Interviewer: The target is a DUF2267 domain-containing protein from Cyanophyceae.

Target sequence: MTGIATFDRTLEQTHTWVNDIAQILKCENKEQVFQGLRVTLHKLRDRLTVEEAAHLGAQLPVLLTGFYYEDWKPATNPDKTRSQGQFLQSVEEQLPAWESTNISIENLVRAVFNMISSRVSAGEVKEVINMMPDEIKQLWPEPMQAEVAASRQ

Starting minibinder: MRERIDEILRARGLEEEERRAILERVEAVEDIFSDSDLVVFAGMVGREALAEREARERRRRRQ

Folding the sequences together gives this model.
Amino acid sequence: MTGIATFDRTLEQTHTWVNDIAQILKCENKEQVFQGLRVTLHKLRDRLTVEEAAHLGAQLPVLLTGFYYEDWKPATNPDKTRSQGQFLQSVEEQLPAWESTNISIENLVRAVFNMISSRVSAGEVKEVINMMPDEIKQLWPEPMQAEVAASRQ
Amino acid sequence: MRERIDEILRARGLEEEERRAILERVEAVEDIFSDSDLVVFAGMVGREALAEREARERRRRRQ
């Protein structure tokens, strides 16, 4: 019985992450929000070096790490595409049911990045953003973009 | 889906109390997880419960 109870914290954390995104998007379909979170994390993971993808994964709720590492082929990291449009299209291609939400893929990604910025350490978020091409950095919250730019000055 | 997950857990050797506790957690995430994800989740929790029970039994035998 006690081993089962160890999942209660990660269940609570997972609900918190999904609810944060759902609230930002004003989307009541939590299953679709979770699928959007899952795919966005996969595409973010694939743009990082293998080391940084592992560092980010270490800050996720344990239950979410199982989904974060799904189907990962680290030999292909990092994805080299530089365009925001290509990044958003790659998310959209893995979410065929998302259109039913009437929410843009861009807004989904911005909501996920906003939630990550609030739940993951600032140092880790800055490392992740610093690996992004400029067009993709723009999807992150402006305060975090400003902190990264200031560090480079 | 509850009945199907219960049958899977029983076949894996989970006891009634363990299965009831796992199914309560499955219900807590039914609004988030698809049916296939619920089965995966139940399996994860079930494996942890079995490993913990076996570890407790090993400690007793060594005492």

All structures and binding effects here are computed predictions, not measurements.

The first round makes I32A and V45E in the binder. What happens?

Designer: Loop residue I32 rests against target H15, V18 and F34, and V45 in helix 3 against target I4 and F7. The variant ranks far worse and has no reliable pose. Shrinking one hydrophobic side chain and charging another probably spoils the packing, though their effects can't be separated.

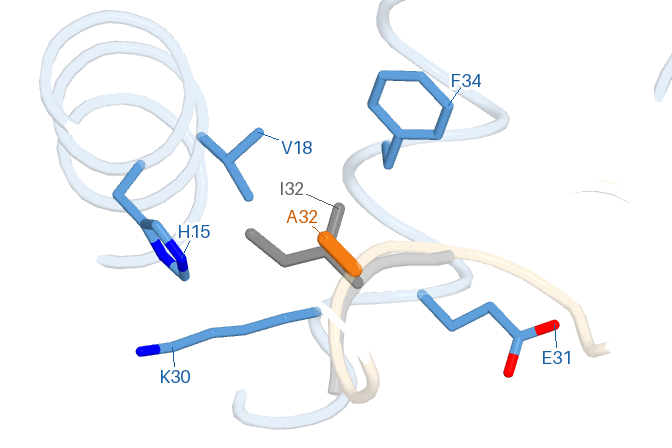
I32A overlaid on the earlier pose, with the old side chain gray, the new one orange, and target H15, V18 and F34 among the blue residues. These views use one predicted model apiece and draw its polar contacts as dashes; some don't hold up in repeat predictions, and the text doesn't count them.

Interviewer: What about A28T, again from the starting design?

Designer: A28, in helix 2, hydrogen-bonds through its backbone to target H15. The change is predicted to be helpful, giving us a new working design. Threonine keeps the same bond, so its contacts don't explain the gain.

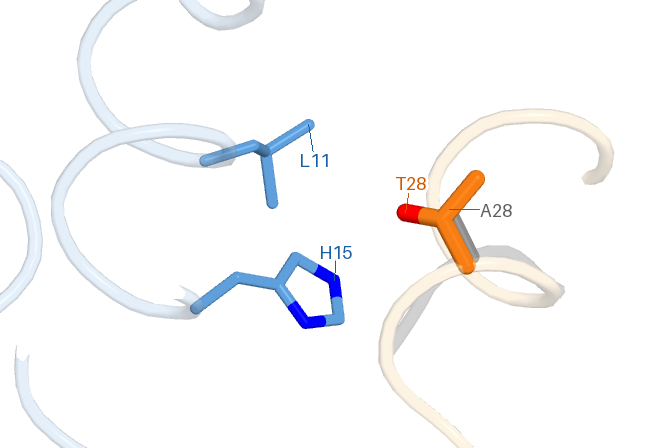
A28T beside target L11 and H15.

Interviewer: Next come E7A and T28E.

Designer: E7 in helix 1 has no lasting target contact, while T28 has that bond to target H15. The pair ranks worse. The bond survives and A7 stays off the interface, but binder V29 loses its packing against H15, which may contribute.

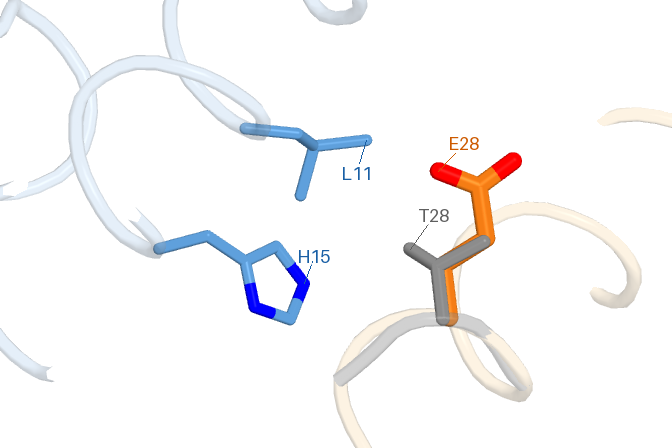
T28E with target L11 and H15.

Interviewer: And E17D, R25Y and T28E together?

Designer: All lie in helix 2. E17 has no steady partner, T28 bonds to target H15, and R25 lies against target I4 and L11 while forming a salt bridge with D8. The modelled interaction gets much weaker. Tyrosine hydrogen-bonds to target D8 and the I4 backbone but cannot pair charges, and binder I22, V29 and E48 each lose packing. No single change can be blamed from this round.

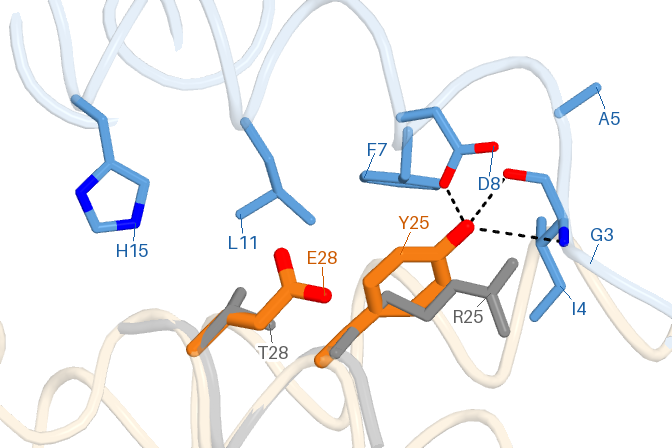
R25Y and T28E near target I4, F7, D8, L11 and H15.

Interviewer: What does T28E do alone?

Designer: It replaces the threonine bonded to target H15, and the calculation disfavors it, so T28 stays. Glutamate makes the same backbone bond, leaving the cost unexplained by contacts.

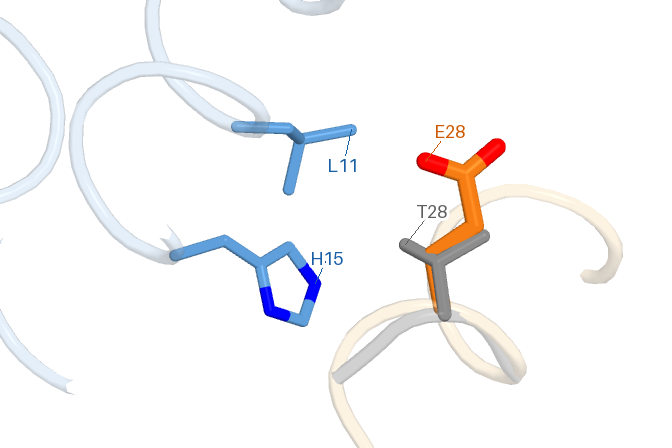
The single change T28E near target L11 and H15.

Interviewer: How do V29A and F33L fare?

Designer: V29 in helix 2 touches target H15, and loop residue F33 meets target F34, L63 and F67. This variant is predicted to bind more tightly, and both changes are kept. A29 only grazes target L11 and H15, and L33 retains just F34. Binder D31 trades its backbone bond with target E31 for a hydrogen bond to H15, while binder I32 leaves target F34. The smaller side chains may let the loop settle better, though neither can be credited alone.

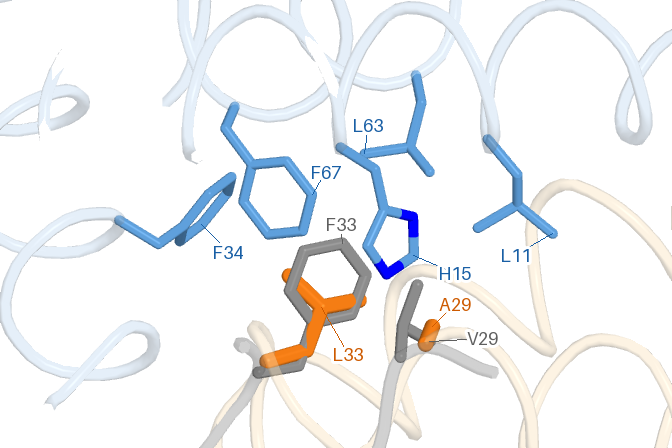
F33L and V29A with target L11, H15, F34, L63 and F67.

Interviewer: What comes of D6E, A29V and D37E?

Designer: D6 in helix 1 has no regular partner, and A29 brushes target L11 and H15. D37, in helix 3, forms a salt bridge with target R38, hydrogen-bonds to Q35 and touches F67, with the like-charged E70 nearby. The variant ranks far worse and can't be placed with confidence. The longer glutamate might misalign that polar network, or valine might crowd the loop.

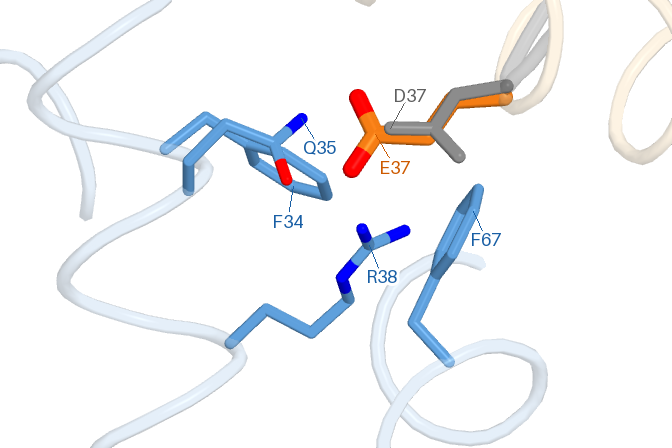
D37E overlaid on the earlier pose, with target F34, Q35, R38 and F67.

Interviewer: And R25Y by itself?

Designer: Binder R25 covers target I4 and L11 and pairs with D8. Replacing it is predicted to be very harmful. Tyrosine touches target I4, F7 and D8 and makes hydrogen bonds, yet the salt bridge and L11 contact vanish, and binder I22 comes off I4. This site seems to prefer a flexible, positive side chain to a rigid ring.

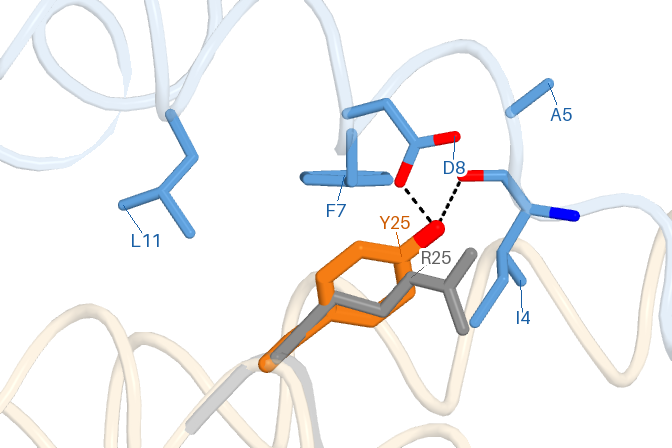
R25Y among target I4, A5, F7, D8 and L11.

Interviewer: The next round combines L33F, M44F and E52R.

Designer: L33 touches target F34. In helix 3, M44 spans target F7, L63 and G66, while E52 touches target T2 and hydrogen-bonds to the G3 backbone. The result is predicted to bind more weakly. F33 regains target L63 and F67, but F44 keeps only F7, and R52 loses the hydrogen bond. Flexible methionine may fit better, and glutamate generally suits the exposed backbone amides at the start of a helix.

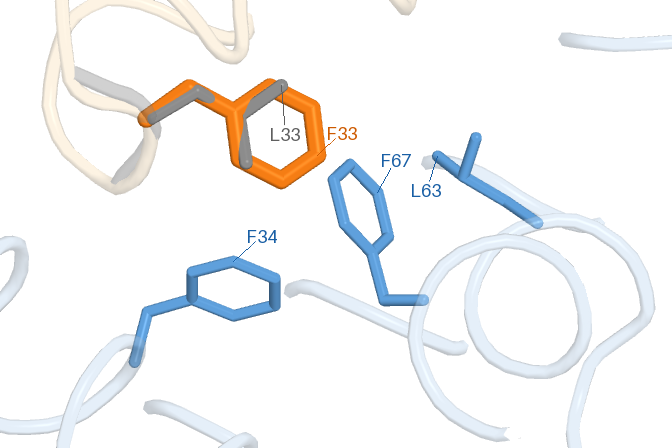
L33F against target F34, L63 and F67.

Interviewer: What about E17D alone?

Designer: E17 has no persistent target contact in the working design. The change is predicted to be harmless but brings no real gain, so it isn't kept. Aspartate has the same charge and also finds no partner, which probably explains the tie.

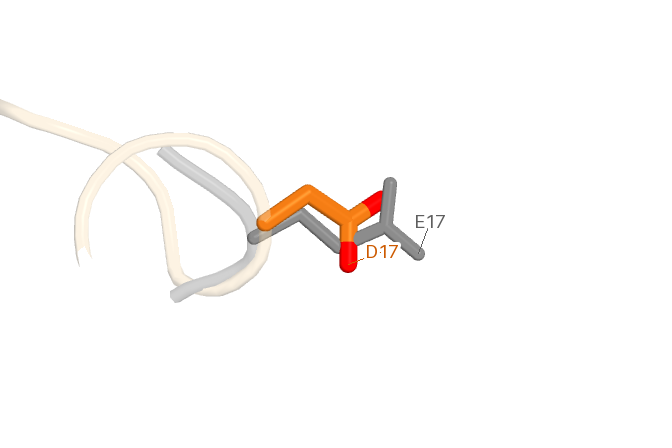
E17D, with no target residue close enough to draw.

Interviewer: Suppose R25Y comes with S34N.

Designer: R25 engages target I4, L11 and D8, and loop residue S34 touches target E31. The calculation disfavors the pair. N34 keeps that contact, and Y25 hydrogen-bonds as before without the salt bridge. Binder A21 and I22 lose target I4, and binder F41 loses target L11 as T28 gains it. Every tyrosine variant separates I22 from I4, suggesting that the ring disturbs neighboring packing.

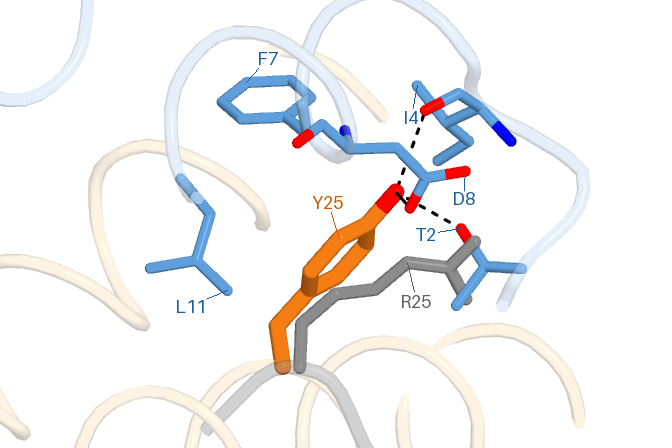
R25Y with target T2, I4, F7, D8 and L11.

Interviewer: How about D37M with E48W?

Designer: D37 has its polar links to target Q35 and R38, and E48 in helix 3 lies over target G3 and F7. The modelled interaction becomes far weaker. Methionine touches target F34, Q35, R38 and F67 without the salt bridge or hydrogen bond, and tryptophan keeps only F7. Packing may be a poor substitute for those polar bonds, although W48 could share the blame.

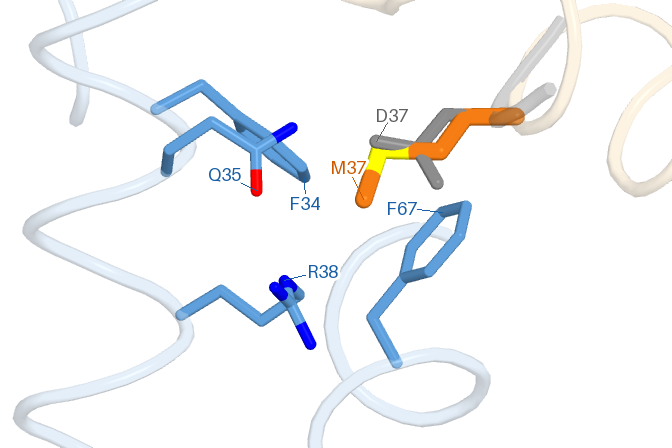
D37M beside target F34, Q35, R38 and F67.

Interviewer: What happens with A29I, V40M and F41V?

Designer: A29 skims target L11 and H15. In helix 3, V40 meets target F67, and F41 sits against target F7, L11 and L63. This combination ranks worse. I29 reaches target L11 and T14, and M40 keeps F67, but V41 touches only L63 and F67. Binder D31 also loses its bond to target H15. That loss, or removing the aromatic ring, may outweigh the added packing.

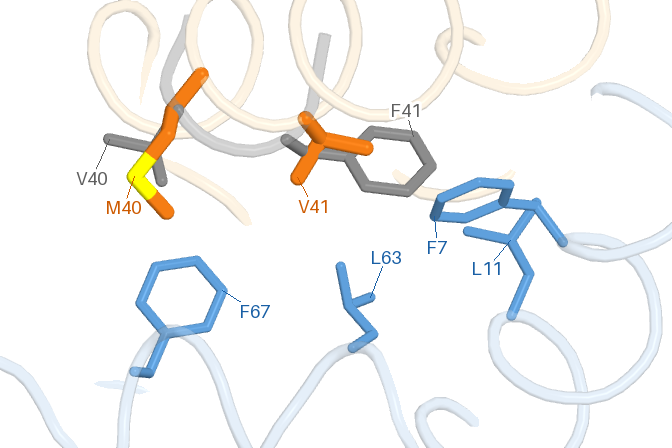
F41V and V40M with target F7, L11, L63 and F67.

Interviewer: And L33F, V45W and E52T?

Designer: L33 contacts target F34, V45 target I4 and F7, and E52 target T2 and G3. The calculation strongly disfavors the set and gives no dependable pose. Tryptophan may be too bulky for valine's space, and threonine too short to reach the target backbone, but neither is isolated here.

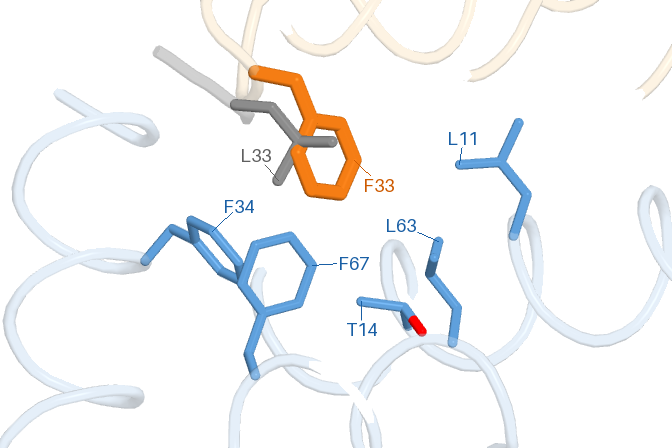
L33F near target L11, T14, F34, L63 and F67.

Interviewer: What do I32D, L33V and E52H do?

Designer: I32 lies against target H15 and V18, L33 against target F34, and E52 bonds to the target G3 backbone. The changes are predicted to be very harmful, and the new contacts are too uncertain to read. Both variants replacing I32 fare badly, hinting that it needs hydrophobic bulk, though both carry other changes.

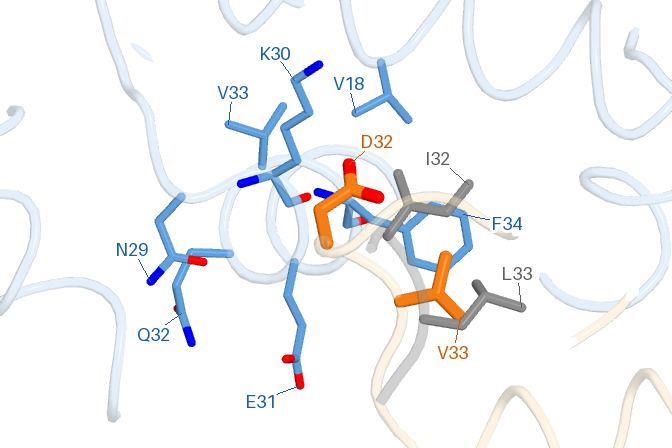
I32D and L33V overlaid on the earlier pose, near target V18, K30, E31 and F34.

Interviewer: Then T28E, E30T and S34N?

Designer: T28 bonds to target H15, E30 in helix 2 has no steady partner, and S34 touches target E31. The modelled interaction gets stronger, and all three enter the working design. The contacts don't show why: E28 keeps its bond but sits near the like-charged target D8, T30 finds no partner, N34 keeps E31, and binder R25 and F41 lose target L11. Since T28E alone is disfavored in an earlier background, context seems to matter. Perhaps removing the charge at 30 offsets adding one at 28.

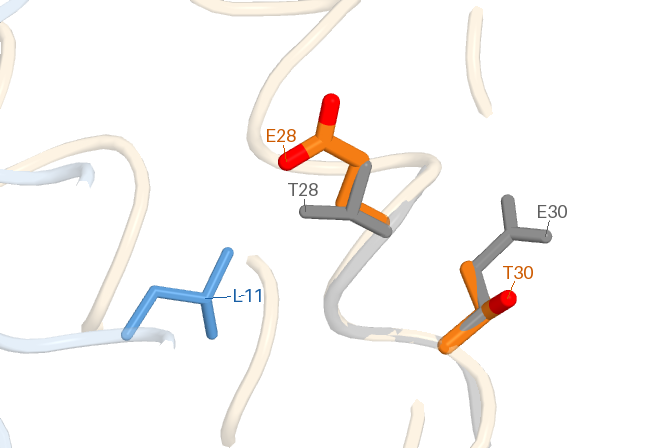
T28E and E30T with target L11.

Interviewer: How does A21L do?

Designer: A21 in helix 2 touches target I4. The variant ranks about the same, so alanine stays. Leucine also meets I4, and binder E18 joins it, suggesting there is room for more bulk but little to gain.

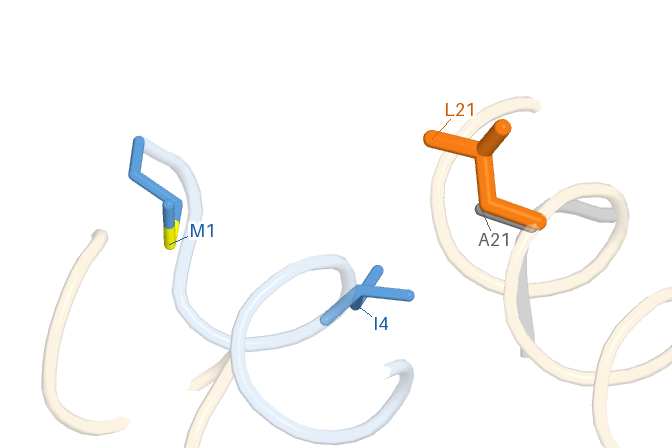
A21L beside target M1 and I4.

Interviewer: Which design is best overall?

Designer: The one carrying A28E, V29A, E30T, F33L and S34N relative to the start. It ranks far better than the starting design, and its interface is predicted with confidence.

Final sequence: MRERIDEILRARGLEEEERRAILERVEEATDILNDSDLVVFAGMVGREALAEREARERRRRRQ

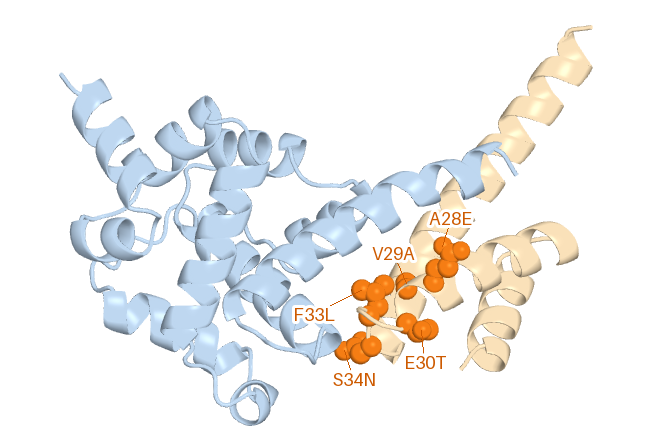
The final complex, with the target pale blue, the binder pale orange and the side chains that differ from the start as orange spheres.

Interviewer: What does this target want from a binder?

Designer: The predictions favor a hydrophobic face with polar anchors around it. Binder A21, I22, V45 and A49 surround target I4. Binder V40, F41, M44, V45 and E48 together cover target F7, L63 and F67, while binder I32 and L33 meet target H15, V18 and F34.

The favored anchors are arginine at 25 for target D8, aspartate at 37 for target R38 and Q35, and glutamate at 52 for the target G3 backbone. Of these, only arginine has support from a single change. Around the binder's loop, the calculation prefers a small alanine at 29 paired with leucine at 33, with D31 bonded to target H15. Glutamate at 28 is favored only in that background, alongside T30 and N34.

The predictions argue against tyrosine at 25. Less certainly, because those changes come in groups, they also argue against shrinking or charging 32, charge or great bulk at 45, a small residue at 41, aromatics at 44 and 48, and replacing the acids at 37 and 52.